# Reading a Helical Minibinder Against a Bacterial Activator Protein

The target was the activator of 2-hydroxyglutaryl-CoA dehydratase, from bacteria: MHQFLVGLDIGSTTVKAIVVDAATDKTIWQDYQRHETRQPEKVLEFLRRMEADAGIAAGNTRIFVTGSGGGTIAEMIGAKFVQEVHAVPRRREAPS

The binder was a 77-residue helical minibinder, and its starting sequence was: MSKPELAEYLLKILAKLYYDYETYGSVDEEKVKRFIEIVKEELKKVEESGDKDEDYKEFLESVLSLLTALLEKVEKQ

A model of the two together, with the target as the first chain:
Amino acid sequence: MHQFLVGLDIGSTTVKAIVVDAATDKTIWQDYQRHETRQPEKVLEFLRRMEADAGIAAGNTRIFVTGSGGGTIAEMIGAKFVQEVHAVPRRREAPS
Amino acid sequence: MSKPELAEYLLKILAKLYYDYETYGSVDEEKVKRFIEIVKEELKKVEESGDKDEDYKEFLESVLSLLTALLEKVEKQ
């Protein structure tokens, strides 16, 4: 059972993130910023602030990653957190 | 509810539903269906407004796709 759940969306323009306290179901940290094409650096910045401000860590947190840039970022996060990342790949193919 | 508030809420709901599925092997199907409808309605509003935040539309489409995929997983199990 994880203490925290992180939701991370890497969109075409912004990175959006939330931290949820799993016991209370409350959002205890949130932010979003334009990434200015530096998605990995912005995500790492968010993760460090989540660690400092909310207390997330590899052993107590499950990270959900989505968005068009999510796959690559999920691999980066897994390498740094020694894997507790669940990346949800781009399920919405452009079926057009 | 404002666009930023709804986006954060949807991200939270999506993350929690996937966590429940992966942790317990199940999810509240009626809740998944309800949020699919909520996202569809919001996408309709976005399209009708003509005024566009492509990042927001992209996010909504992603949420809809992931909720739909989750429902399919549960129905096949």
């Amino acid at each position: 059972m994880h203490q925290f759940l992180v939701g991370l969306d890497i969109g075409s323009t912004t990175v959006k993130a939330i931290v949820v306290d799993a016991a209370t179901d409350k959002t205890i940290w949130q932010d979003y910023q334009r990434h200015e094409t530096r998605q990995p650096e912005k995500v790492l910045e968010f993760l460090r602030r989540m660690e400092a401000d909310a207390g997330i860590a590899a052993g107590n947190t499950r990270i959900f990653v989505t968005g068009s840039g999510g796959g690559t970022i999920a691999e980066m996060i897994g390498a740094k957190f020694v894997q507790e990342v669940h990346a949800v790949p781009r399920r919405r193919e452009a079926p057009s | 509810m404002s666009k930023p508030e709804l986006a954060e809420y949807l991200l939270k709901i999506l993350a929690k539903l996937y966590y429940d599925y992966e942790t317990y092997g199940s999810v509240d199907e009626e809740k998944v269906k309800r949020f699919i409808e909520i996202v569809k309605e919001e996408l309709k509003k976005v399209e009708e407004s003509g005024d566009k935040d492509e990042d927001y539309k992209e996010f909504l489409e992603s949420v809809l796709s992931l909720l739909t995929a989750l429902l399919e997983k549960v129905e096949k199990q």

Every structure and every ranking in this talk came out of a computer model; nothing was measured at the bench.

The site combined a greasy strand surface, built from the target's Leu5, Gly7, Ile18, Val20 and Phe64, with a polar rim. That rim included the target's Asp25, Lys16 and Arg62, plus a loop at Gly11, Ser12 and Thr13. The binder met it with two helices. Helix 1 lay over the strands, while helix 3 reached the loop through the binder's Asp55 and Glu58. Each candidate below was built on the running best at that point.

## 1. Asparagine in place of Asp55

Asp55, on helix 3, formed a salt bridge with the target's Lys16. It also hydrogen-bonded to the backbone of Ser12 and Thr13 and to Thr14. This mutation kept the side chain's size but removed its charge.

The candidate ranked lower, so the starting design remained the running best. Asn55 kept only a hydrogen bond to the target's Thr13. The likely reason is the lost charge, since a neutral amide cannot form a salt bridge with lysine.

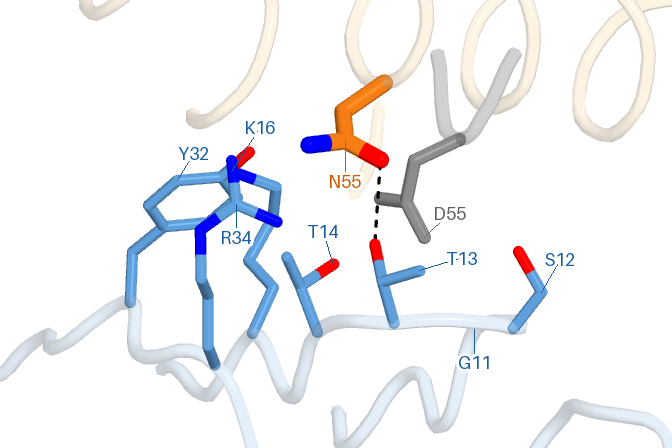
Asparagine in place of Asp55, with the old side chain in gray, the new one in orange and target residues including Ser12, Thr13 and Lys16 in blue. Dashes in these pictures mark polar contacts in a single prediction; the text goes by what most predictions agree on, which may be fewer bonds.

## 2. Alanine in place of Leu66

Leu66 sat near the end of helix 3, against the target's Val88 and Arg91. Alanine cut that side chain down to a single methyl group.

The mutation was predicted to be helpful, and Ala66 was carried forward in the running best. It still touched Val88 but no longer Arg91. Perhaps a greasy leucine gained little beside a charged arginine, though the contacts alone do not prove it.

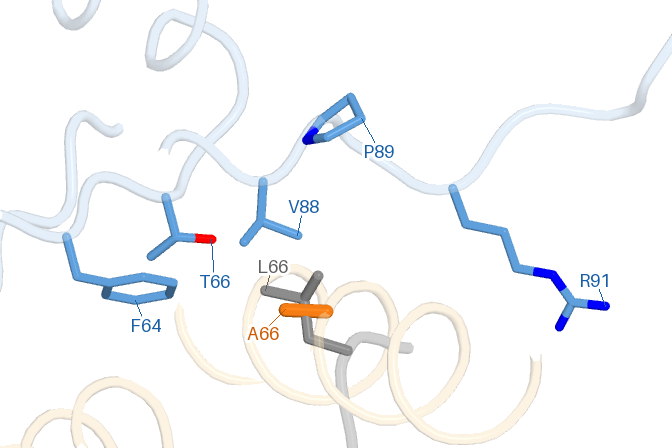
Alanine in place of Leu66, near the target's Val88 and Arg91.

## 3. Tryptophan in place of Tyr18

Tyr18, on helix 1, rested on the target's Phe64 and Val88. Tryptophan offered a larger aromatic surface at the same spot.

Predicted affinity was essentially unchanged, and the running best kept Tyr18. Trp18 held both old contacts and added the target's His86. One aromatic had replaced another, which probably explains why so little shifted.

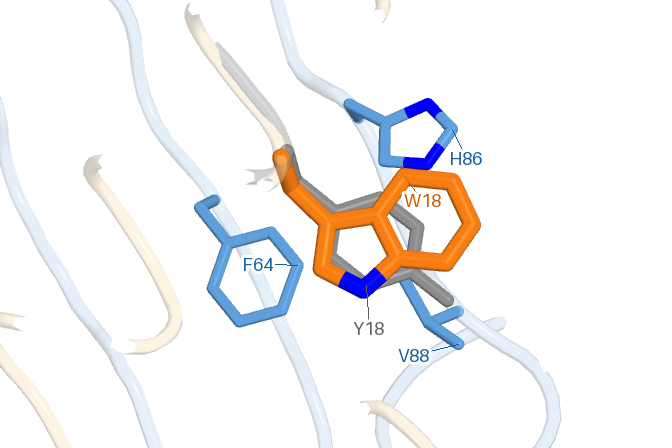
Tryptophan in place of Tyr18, near the target's Phe64, His86 and Val88.

## 4. Tyrosine in place of Lys12

Lys12, on helix 1, lay along the target's Val20 and hydrogen-bonded to the backbone of Asp25. The mutation exchanged a long, positively charged chain for an aromatic ring.

The modelled interface deteriorated sharply, and Lys12 stayed. Tyr12 still reached Val20 and Asp25, but the binder's neighboring Tyr19 lost its side-chain contacts with the target's His2. A plausible cause is the loss of positive charge beside an acidic residue.

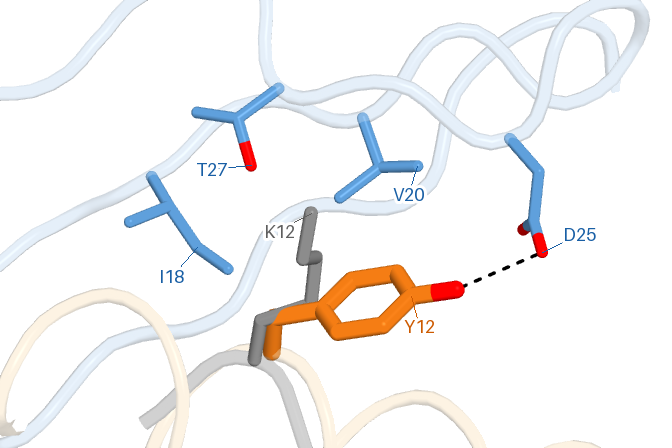
Tyrosine in place of Lys12, near the target's Val20 and Asp25.

## 5. Valine in place of Glu58

Glu58, on helix 3, sat against the target's Gly11 and Ser12, hydrogen-bonding to both the backbone and the side chain of Ser12. Valine brought a greasy side chain to this polar loop.

This mutation was predicted to be strongly harmful, so Glu58 was retained. Val58 made no lasting contact with the target. Valine's side chain cannot hydrogen-bond, which probably left the loop without a partner.

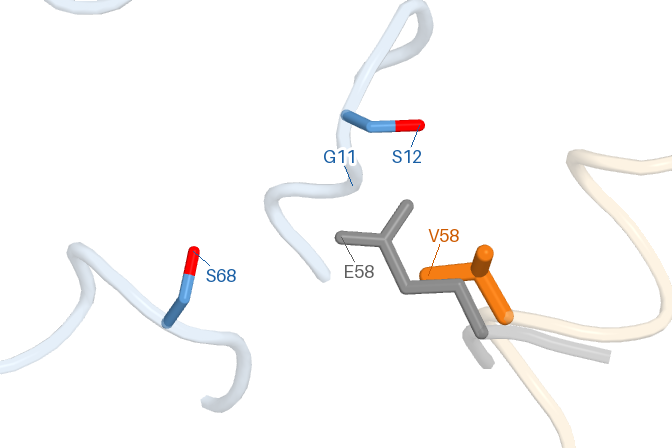
Valine in place of Glu58, near the target's Gly11, Ser12 and Ser68.

## 6. Isoleucine in place of Ala15

Ala15 sat mid-helix 1, facing the greasy strands, where it touched the target's Leu5 and Phe64. Isoleucine put a larger, branched side chain there.

The mutation was predicted to boost binding, and Ile15 joined Ala66 in the running best. It kept both earlier contacts and added the target's Gly7 and Ile18. Greater greasy contact with a greasy surface is the likely reason.

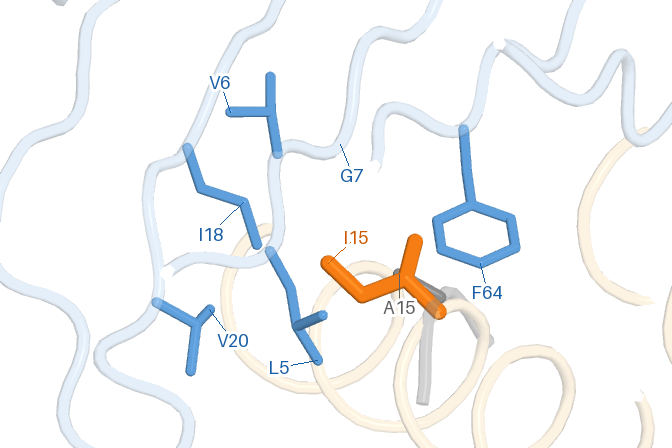
Isoleucine in place of Ala15, near the target's Leu5, Gly7, Ile18 and Phe64.

## 7. Methionine in place of Ile15

The next candidate returned to position 15, where Ile15 now touched the target's Leu5, Gly7, Ile18 and Phe64. Methionine is also greasy, but unbranched and more flexible.

It was predicted to diminish binding, and Ile15 stayed. Met15 gave up Gly7 yet picked up the target's Val6 and Val20, so a tally of contacts does not explain the result. The flexible chain may simply have settled less well than the compact one.

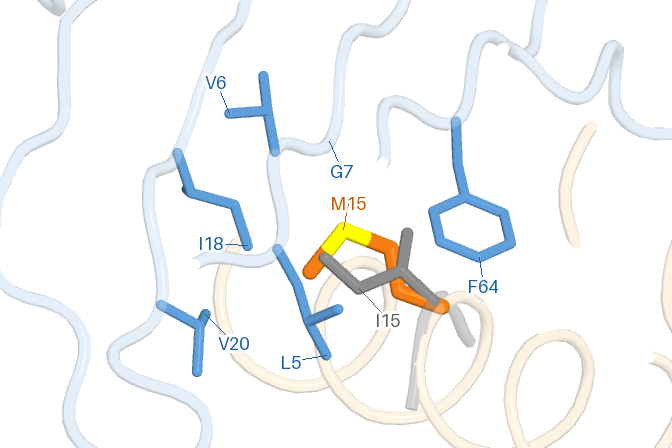
Methionine in place of Ile15, near the target's Leu5, Val6, Gly7 and Val20.

## 8. Prolines in place of Tyr19 and Glu22

Two mutations arrived together on helix 1. Tyr19 had touched the target's His2, Leu5, Arg62 and Phe64, with hydrogen bonds to His2. Glu22 had formed a salt bridge with Arg62 and a hydrogen bond to His86. Proline replaced both.

Predicted affinity fell steeply, and neither proline was kept. Neither one held a lasting contact with the target. Proline fits poorly inside a helix and offers none of the lost polar groups, but the pair cannot show which position mattered more.

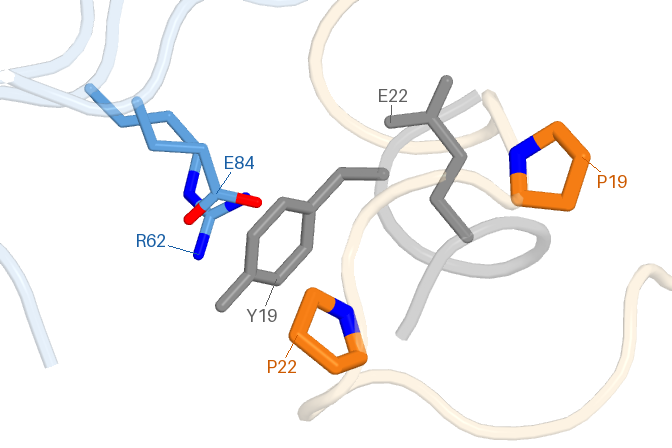
Prolines in place of Tyr19 and Glu22, with the old binder laid onto the new pose, near the target's Arg62 and Glu84.

## 9. Isoleucine in place of Ala66

Ala66, carried in the running best, touched only the target's Val88. Isoleucine restored bulk at that position.

The candidate ranked lower, and Ala66 remained. Ile66 actually gained contact with the target's Thr66 and Arg90 while keeping Val88. As with the original leucine, a bulky greasy group beside arginine seems to have been a poor trade, though the contacts do not settle why.

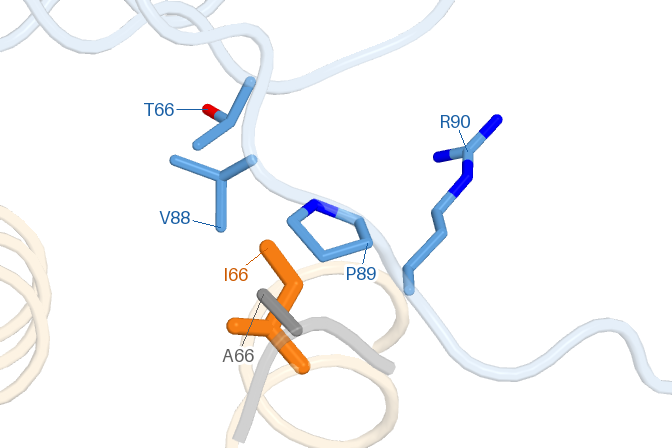
Isoleucine in place of Ala66, near the target's Thr66, Val88 and Arg90.

## 10. Phenylalanine in place of Leu11, methionine in place of Leu14

Both mutations were on helix 1. Leu11 had rested on the target's Gly7 and Ile18, and Leu14 on Val88.

Together they were predicted to be harmless, with no real gain, so both leucines stayed. Phe11 spread across more of the target, including Leu8, Asp9 and Lys16, while Met14 only grazed Thr66 and Val88. All four side chains are greasy, which may be why the balance held.

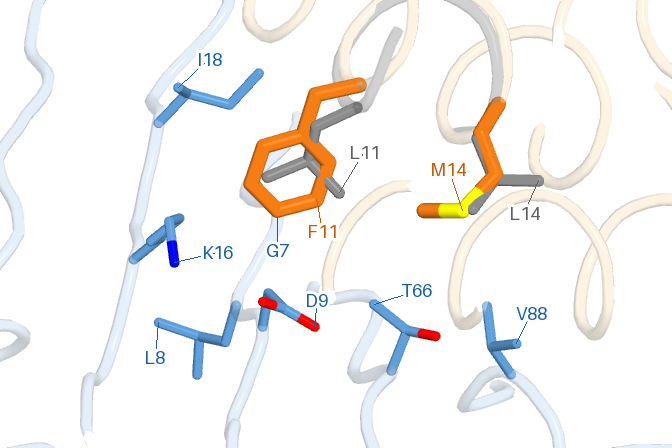
Phenylalanine in place of Leu11 and methionine in place of Leu14, near the target's Gly7, Asp9, Ile18 and Val88.

## 11. Tyrosine in place of Ile15

Ile15 still covered the target's Leu5, Gly7, Ile18 and Phe64. Tyrosine would set a bulky ring with a polar hydroxyl against those residues.

The modelled interface deteriorated badly, and Ile15 was kept. The model did not settle on a trustworthy placement for this candidate, so its contacts cannot be read. The ring was probably too large or too polar for the space.

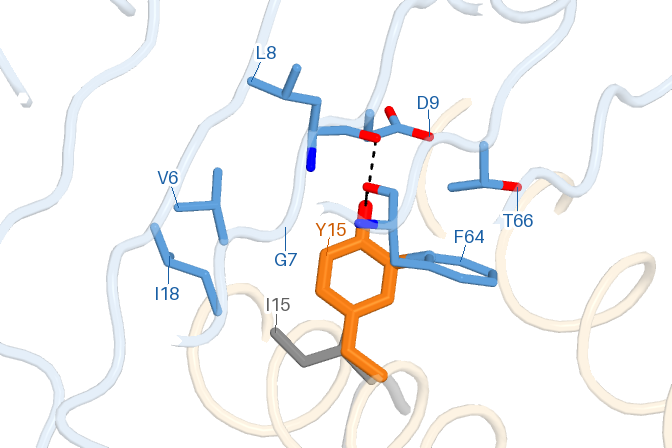
Tyrosine in place of Ile15, near the target's Gly7, Ile18 and Phe64.

## 12. Alanine in place of Lys16, histidine in place of Tyr18

On helix 1, Lys16 formed a salt bridge with the target's Asp25, and Tyr18 covered Phe64 and Val88. Both were changed at once.

The pair was predicted to be harmful, and neither mutation went forward. Ala16 touched nothing steadily, whereas His18 kept both of the tyrosine's contacts. The lost salt bridge is a reasonable suspect, but the two changes were not separated.

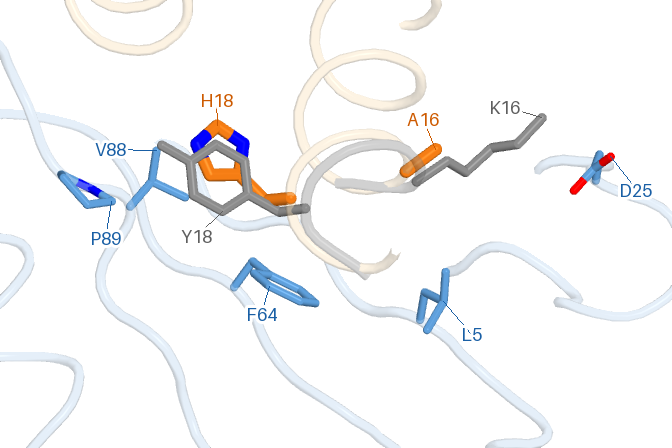
Alanine in place of Lys16 and histidine in place of Tyr18, near the target's Asp25, Phe64 and Val88.

## 13. Glycine in place of Leu14

Leu14, on helix 1, touched the target's Val88. Glycine removed the side chain altogether.

Predicted affinity fell, and Leu14 stayed. Gly14 had no steady contact with the target. Besides losing greasy surface, glycine tends to loosen a helix, and either effect could have contributed.

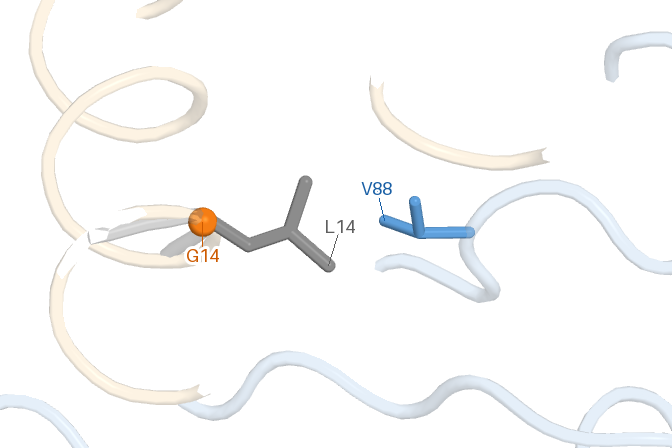
Glycine in place of Leu14, near the target's Val88.

## 14. Histidine in place of Leu11, tryptophan in place of Tyr18

Leu11 rested on the target's Gly7 and Ile18, and Tyr18 on Phe64 and Val88. This candidate changed both.

It ranked higher, and His11 and Trp18 joined Ile15 and Ala66 in the running best. His11 kept its predecessor's contacts and added the target's Leu8, while Trp18 now touched only Phe64. Elsewhere, the binder's Ser62 gained a hydrogen bond to the target's Asp9. Tryptophan alone had made no clear difference in an earlier background, so histidine, or the combination, may matter; histidine was never tried alone.

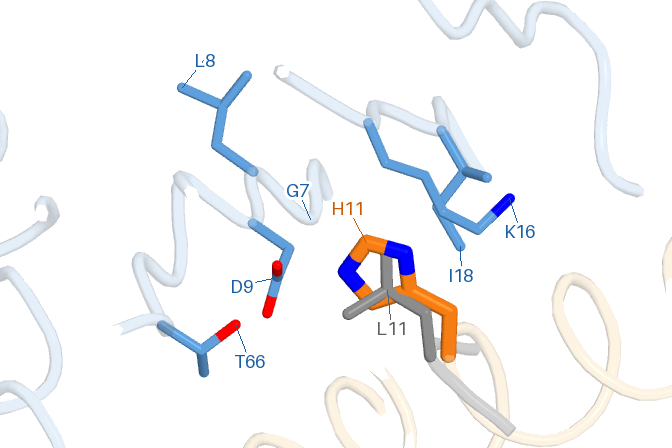
Histidine in place of Leu11, near the target's Gly7, Leu8 and Ile18.

## 15. Methionine in place of Ile15, alanine in place of Glu61

Ile15 now touched the target's Leu5, Val6, Gly7, Ile18 and Phe64. Glu61, on helix 3, had no steady contact with the target.

The pair was predicted to diminish binding, and both original residues stayed. Met15 kept every contact and added Val20; Ala61 touched nothing. The result echoed the earlier methionine candidate, which suggests position 15 was responsible, but Glu61 was not tested separately.

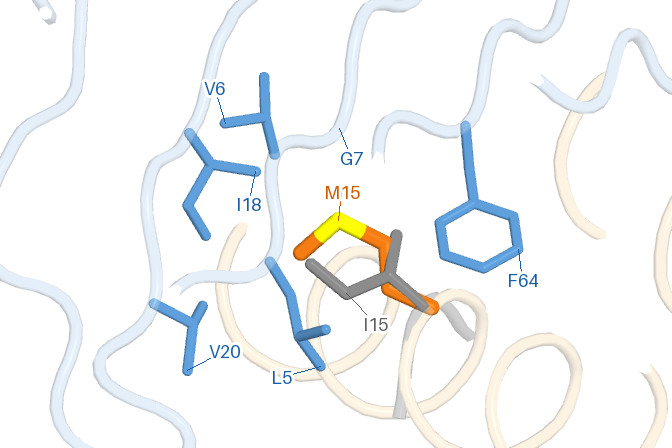
Methionine in place of Ile15, near the target's Leu5, Gly7, Val20 and Phe64.

## 16. Methionine in place of Leu14

By this point Leu14 only brushed the target's Thr66. Methionine exchanged one greasy side chain for another of similar size.

The prediction barely moved, and Leu14 was kept. Met14 made a somewhat firmer contact with Thr66. At the edge of the site, two such similar side chains were probably interchangeable.

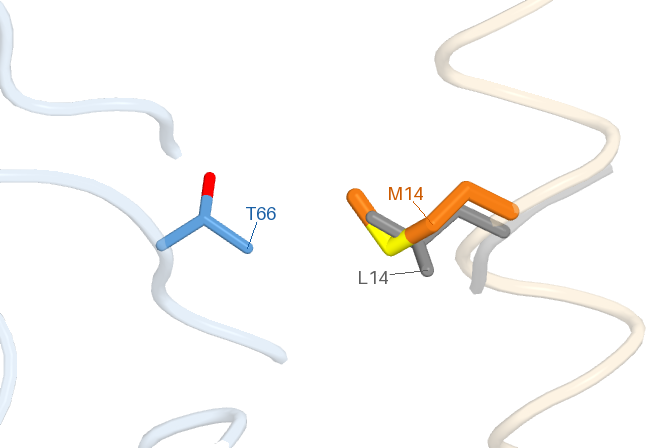
Methionine in place of Leu14, near the target's Thr66.

## The overall best

The candidate with His11 and Trp18 finished as the overall best. It also carried Ile15 and Ala66, and was predicted to bind far better than the starting design: MSKPELAEYLHKILIKLWYDYETYGSVDEEKVKRFIEIVKEELKKVEESGDKDEDYKEFLESVLSALTALLEKVEKQ

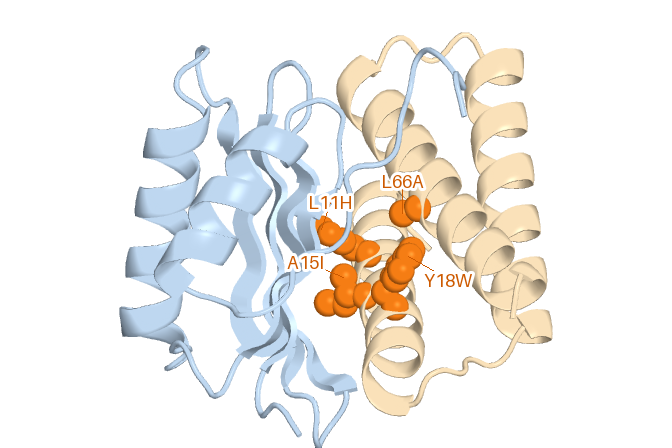
The whole final complex, with the target in pale blue, the binder in pale orange and the side chains that differ from the start as orange spheres.

## What this target wants from a binder

The predictions favor a compact, branched, greasy side chain at binder position 15, against the target's Leu5, Gly7, Ile18 and Phe64. Isoleucine outranked alanine there, and methionine and tyrosine both ranked below isoleucine. Position 14 tolerated leucine or methionine, but not glycine.

Around that center, charge and polarity counted. The predictions favor lysine at 12 near the target's Asp25, aspartate at 55 facing Lys16 and Thr13, and glutamate at 58 on the Ser12 loop. Lys16, Tyr19 and Glu22 also appear valuable for their polar contacts, but they were only changed in pairs, so their separate shares are unknown.

At position 18, tyrosine and tryptophan looked equivalent when compared directly. Histidine at 11 looked promising alongside tryptophan at 18, with the credit unresolved. Position 66 favored small alanine over leucine or isoleucine.

What to avoid, on these predictions, is proline within helix 1, a greasy residue facing the Ser12 loop, and bulk at position 66. More contacts did not reliably mean a better rank: methionine at 15 and isoleucine at 66 both reached additional target residues and still fell behind.